Scientist: The target is the glycerol-3-phosphate responsive antiterminator from Peptostreptococcus, with this sequence: MISARKLKEKFEDNPMVVAVTNEATLGFALNSTNEIVFLLSGTISDLRVTVNKLLDKGKLVFVHIDMISGMSSSPAVVEYIGDIFDKKIGIITTKPALVKKAISENIRVIHRAFMVDSKSKNIFLDNITQNFTPDAVEIMPAMVHSVIREVRDKLPKMTIIAGGLVTDKKEIYEIINSGADAISTSSVKLLQD

The starting minibinder is: MEELIREARRSPSPWVRWFVRSALEAIAEDRRDGDNPDELRFYERALRGYLRRWRERRARRAR

Computed backbone of the complex, before any changes:
């Protein structure tokens, strides 16, 4: 299992993360030089095959367990994922209980949060400053620069990934300069940049 | 700042090299055209901010 320190360095050195949302983006991830992959789709029946293909290509893989069809929201899913992959992959989840479970099981975890209003922002900030410390956070959508900046100010060492709605190069500069370490995108055009 | 740019252009990371090169090209293009001073200041600020954080990353890893 990759260390938390090494994980932060991986994101800093590999800031363009492939978000796999369908077969086309999976094909891109398998054949690209991008080292880090977020698996955001699939079912429990194809998960092992898909993850093993990515691992065989040397990818650092995180699975968004909330989005895998057929998986429950129980903390037991975290144990299951850790067991079947020998903790060689990390997980992504929006759910604080699953973040806490992953930390307790020594599984790398990214806490994903949607910034839909000031309440969701405040809950998110309270959690990551007072309740748990995930290995990284993913802030959605990527263009909420003020939230990225606030997380960076409050948690200087936190790995920050910005995701969603990134459409051009200027946005990449804005996101990175707000304090993000990496960007997750399913846009093959931006990833080929 | 110019020394830091030179170091970053020689970085083993293709993303560091890409970011610096892309920003410098945008700055040079805007200077030649002279028609968008707010855009020029954007890329100059972007490059400076990025290089400061890149320097901080390197210092942290050296400790």
């Amino acid at each position: 299992m990759i260390s938390a320190r090494k994980l932060k360095e991986k994101f800093e050195d590999n800031p363009m993360v492939v978000a796999v949302t369908n077969e086309a983006t999976l094909g891109f991830a398998l054949n690209s030089t991008n080292e880090i992959v977020f698996l955001l789709s699939g079912t429990i029946s194809d998960l092992r095959v898909t993850v093993n293909k990515l691992l065989d290509k040397g990818k650092l893989v995180f699975v968004h367990i909330d989005m895998i069809s057929g998986m429950s929201s129980s903390p037991a899913v975290v144990e299951y994922i850790g067991d079947i992959f020998d903790k060689k992959i990390g997980i992504i989840t929006t759910k604080p209980a699953l973040v806490k479970k992953a930390i307790s099981e020594n599984i790398r975890v990214i806490h994903r949060a949607f910034m839909v209003d000031s309440k969701s922002k405040n809950i998110f900030l309270d959690n990551i400053t007072q309740n748990f410390t995930p290995d990284a956070v993913e802030i959605m959508p990527a263009m909420v620069h003020s939230v990225i900046r606030e997380v960076r100010d409050k948690l200087p060492k936190m790995t920050i990934i910005a995701g969603g709605l990134v459409t051009d190069k200027k946005e990449i500069y804005e996101i990175i300069n707000s304090g993000a370490d990496a960007i997750s995108t399913s846009s093959v055009k931006l990833l080929q940049d | 700042m110019e020394e830091l740019i030179r170091e970053a252009r020689r970085s083993p990371s293709p993303w560091v090299r890409w970011f610096v090169r892309s920003a410098l090209e945008a700055i040079a293009e805007d200077r030649r055209d002279g028609d968008n001073p707010d855009e020029l200041r954007f890329y100059e600020r972007a490059l400076r901010g990025y290089l400061r954080r890149w320097r901080e990353r390197r210092a942290r890893r050296a400790r």

Colleague: Every structure and binding effect we discuss is computed, not measured.

Scientist: What does R52L do to the binder?

Colleague: Predicted binding stays about the same. Neither arginine nor leucine at this site in helix 3 keeps a steady hold on the target, so removing the charge costs no direct interaction. Elsewhere, the binder's Trp18 loses contact with the target's Tyr173, without apparent penalty. The starting design remains the incumbent, our best so far.

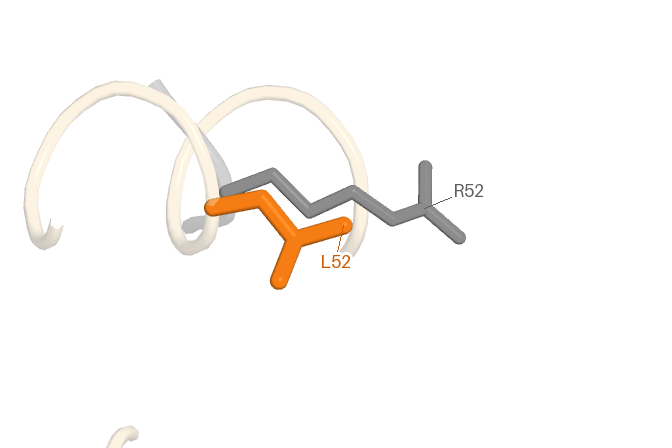
R52L has no target residue near enough to draw; close-ups show the old side chain in gray, the new in orange and target residues in blue. The close-ups each come from a single predicted structure, whose polar contacts are dashed; a bond that most other predictions lack is treated as absent in the text.

Scientist: And R63Q?

Colleague: The modelled interaction is essentially unchanged. This is the binder's last residue, outside the helices, and neither side chain settles against the target. We keep the incumbent.

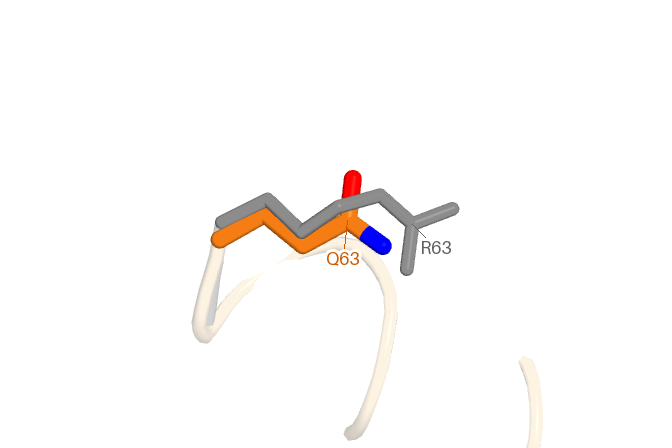
R63Q, with no target residue close enough to appear.

Scientist: How does Y50Q fare?

Colleague: It is expected to be a weaker binder, so we drop it. Tyr50 in helix 3 rests against the target's Ile176 and has a backbone hydrogen bond with Asn177. The glutamine variant cannot be placed reliably, so its contacts are unknown. A flexible polar side chain probably covers isoleucine less well than a broad ring does.

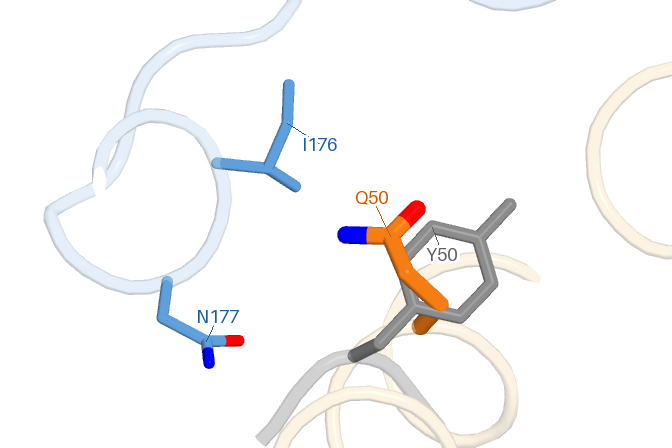
Y50Q beside the target's Ile176 and Asn177.

Scientist: What about R61K?

Colleague: That is predicted to impair binding, and Arg61 stays. Near the end of helix 3, it lies against the target's Glu9 and forms salt bridges with Glu12 and Asp13. The lysine variant's position is uncertain. Lysine keeps the charge, but may be less able than arginine's wide guanidinium group to engage neighboring carboxylates together.

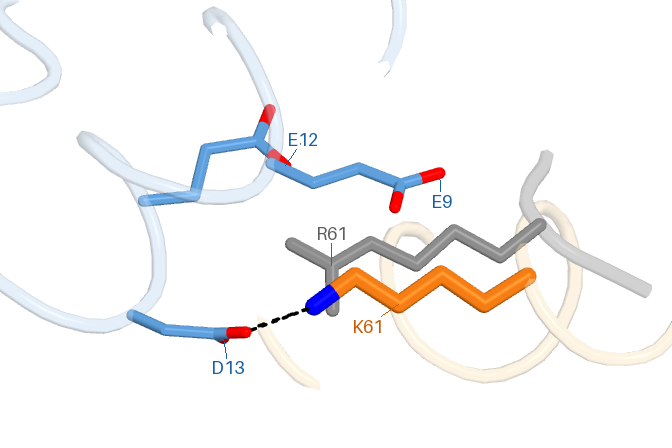
R61K with the target's Glu9, Glu12 and Asp13.

Scientist: Suppose we make F42Y.

Colleague: The modelled interaction gets weaker. Phe42 in helix 3 nestles against the target's Lys170, Tyr173 and Glu174, where both charged residues offer hydrocarbon stems. Tyrosine yields no trustworthy arrangement to inspect, but its added hydroxyl may crowd the site or be costly to bury. The incumbent stands.

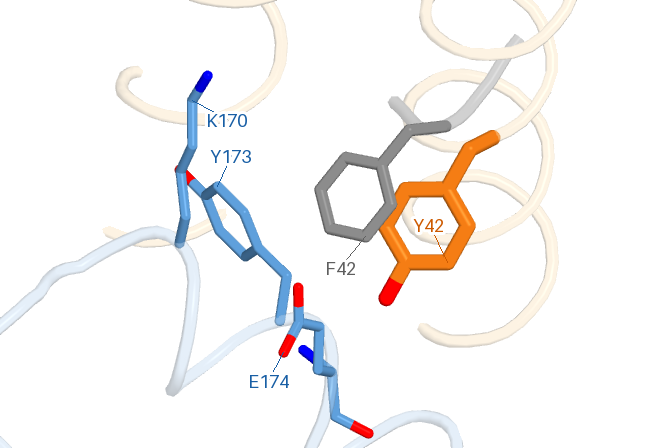
F42Y among the target's Lys170, Tyr173 and Glu174.

Scientist: And F42V, at the same position?

Colleague: It is expected to hurt, and is also set aside. Again the placement is unreliable. Valine is nonpolar but short, and probably cannot span the surface that phenylalanine covers. Together, these two steps suggest a site sensitive to size and shape.

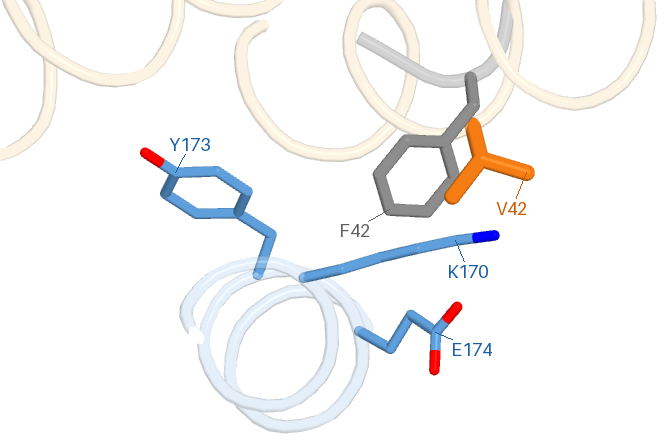
F42V with the target's Lys170, Tyr173 and Glu174.

Scientist: What happens with Y50K?

Colleague: This change is predicted to destabilize the complex, so Tyr50 remains. No dependable binding geometry emerges. Like glutamine, lysine replaces the ring next to the target's Ile176 with a flexible chain and polar tip, so lost hydrophobic coverage could explain both results.

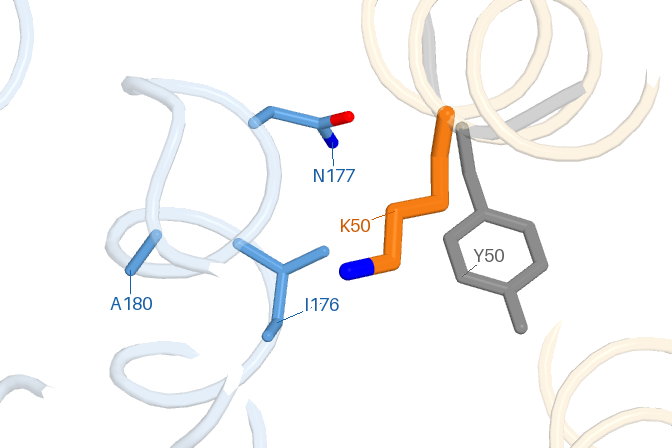
Y50K, laid onto the earlier design's pose, with the target's Ile176, Asn177 and Ala180.

Scientist: Where does S22G take us?

Colleague: It is expected to be a much stronger binder and becomes the incumbent. Position 22 in helix 2 only grazes the target's Tyr173, before and after. The gains come from its neighbors: the binder's Trp18 now reaches Ile172, while Phe19 meets Ile176 and makes a backbone hydrogen bond with Tyr173. Glycine usually costs helix stability, but here removing the side chain may let the helix settle closer to the target.

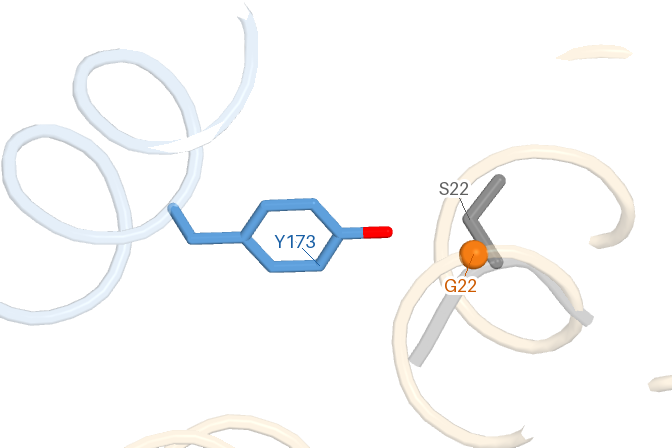
S22G next to the target's Tyr173.

Scientist: What does E39L do on that background?

Colleague: Binding is predicted to be impaired. Glu39 in helix 3 both touches the target's Lys170 and forms a salt bridge with it. Leucine keeps the touch but loses the charge pairing, which likely outweighs a new contact between the binder's Ala46 and the target's Tyr173. We retain glutamate.

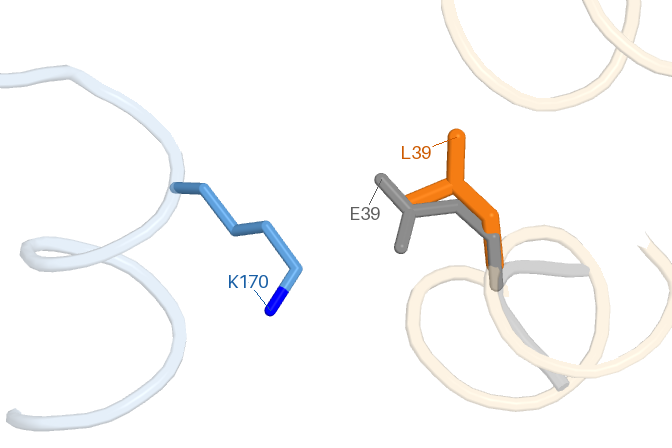
E39L beside the target's Lys170.

Scientist: How about Y43W?

Colleague: That is predicted to stabilize the complex, and joins S22G in the incumbent. Tyr43 in helix 3 leans on the target's Tyr173, whereas tryptophan covers Lys170 as well, plausibly thanks to its larger ring system. Nearby, the binder's Phe19 gains Ile172, and Ala46 gains contact with Tyr173 and a backbone hydrogen bond with Asn177, although Phe42 loses Tyr173.

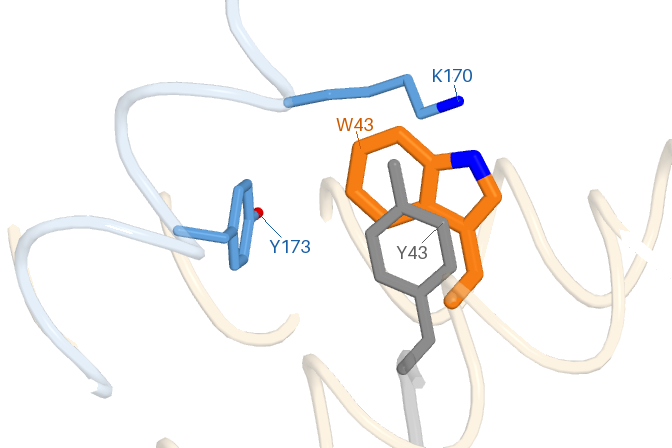
Y43W with the target's Lys170 and Tyr173.

Scientist: Does R45E matter?

Colleague: It is expected to make little difference. Either side chain at this helix 3 position only brushes the target's Asn177, so reversing the charge neither makes nor breaks a salt bridge to the target. The incumbent keeps arginine.

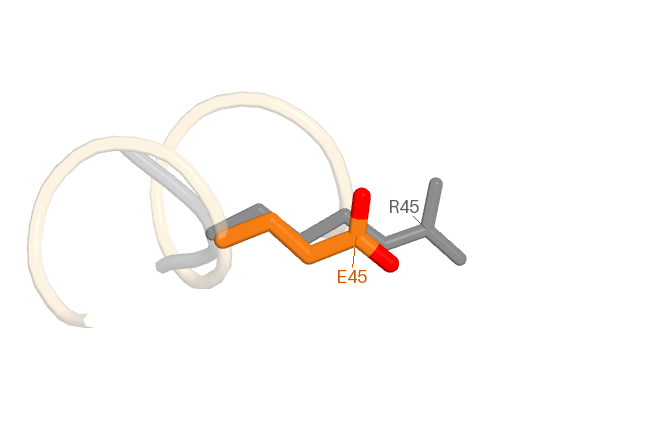
R45E, with no target residue near enough to be drawn.

Scientist: And G49N?

Colleague: The modelled interaction gets stronger, so we carry it forward. Gly49 in helix 3 hardly reaches the target's Asn177, but asparagine hydrogen-bonds to it, a natural pairing since amides both donate and accept. The binder's Trp15 also gains Ile172 and Ile176, and Trp18 a backbone hydrogen bond with Tyr173. Meanwhile, its Phe19 loses Ile172, and Ala23 and Ala46 stop resting on Tyr173. The benefit may reflect this resettling as well as the new bond.

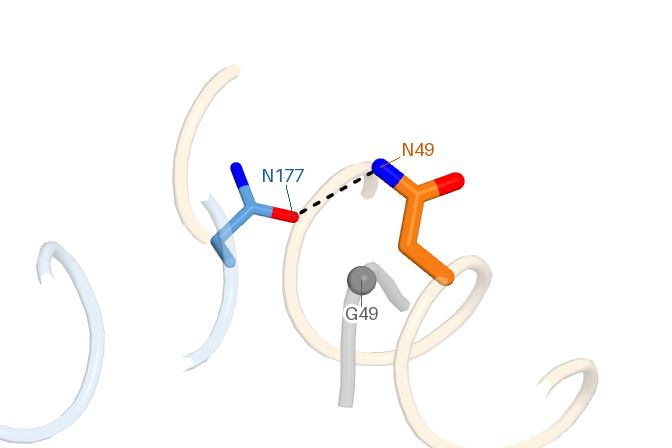
G49N beside the target's Asn177.

Scientist: What comes of R57G?

Colleague: It is predicted to destabilize the complex greatly and is not kept. Arg57 in helix 3 lies along the target's Glu12 and hydrogen-bonds to its backbone. Glycine holds no steady contact there, and may also loosen the helix.

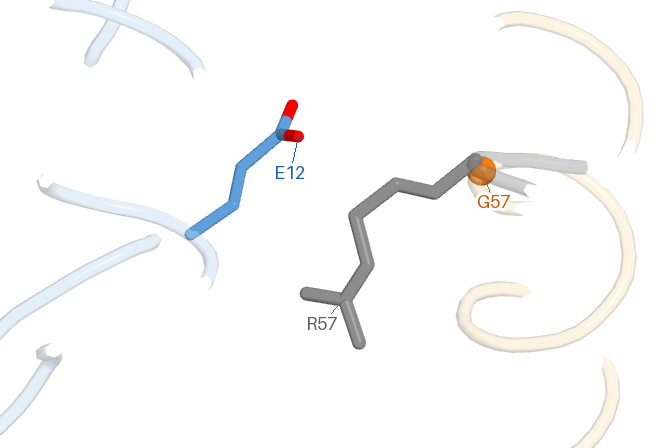
R57G near the target's Glu12.

Scientist: What about F19M?

Colleague: We expect it to hurt, so Phe19 stays in helix 2. Methionine preserves the contact and backbone hydrogen bond with the target's Tyr173, but trades Ile176 for Ile172. The binder's Trp15 also loses Ile176, and Trp18 lets go of Tyr173, despite gains at Ala23 and Ala46. A rigid ring may organize this hydrophobic cluster better than a flexible chain.

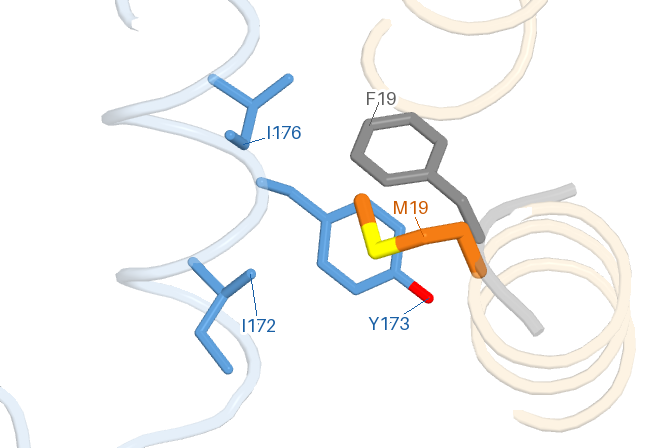
F19M with the target's Ile172, Tyr173 and Ile176.

Scientist: And R57V?

Colleague: It is expected to be a far weaker binder, leaving the incumbent in place. Valine still touches the target's Glu12 but cannot make arginine's hydrogen bond. The binder's Trp15 loses both isoleucines and Trp18 its backbone bond, while Ala23 and Ala46 regain Tyr173. Since glycine and valine both fare poorly, arginine's long reach and polar tip probably matter more than mere contact.

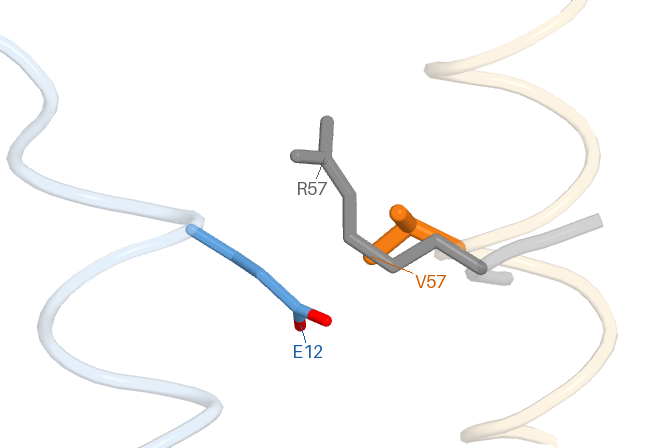
R57V beside the target's Glu12.

Scientist: Which design comes out best overall?

Colleague: S22G/Y43W/G49N, which is predicted to bind far more strongly than the start, with a confidently modelled interface. Its sequence is: MEELIREARRSPSPWVRWFVRGALEAIAEDRRDGDNPDELRFWERALRNYLRRWRERRARRAR

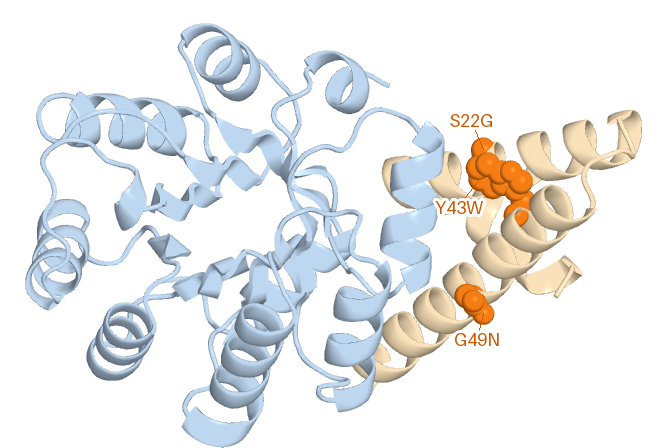
The whole final complex, with the target in pale blue, the binder in pale orange and the side chains that differ from the start as orange spheres.

Scientist: So what does this target want from a binder?

Colleague: The predictions favor aromatic coverage of the target helix running from Lys169 to Asn177. The binder supplies it through Trp15, Trp18, Phe19, Phe42, Trp43 and Tyr50, though the first two are not varied here. Glycine at binder position 22 appears to leave room for a close fit.

Around that core, they favor specific polar partners from the binder: Glu39 for the target's Lys170, Asn49 for Asn177, Arg57 for the backbone of Glu12, and Arg61 for Glu12 and Asp13. The binder's Arg53 and Arg60 also form salt bridges, with Asp181 and Glu12 respectively, but are untested.

They disfavor flexible side chains at binder positions 19 and 50, valine or tyrosine at 42, losing the acid at 39, and replacing arginine at 57 or 61, even with lysine at the latter. Positions 45, 52 and 63 tolerate the changes tried, with no predicted gain.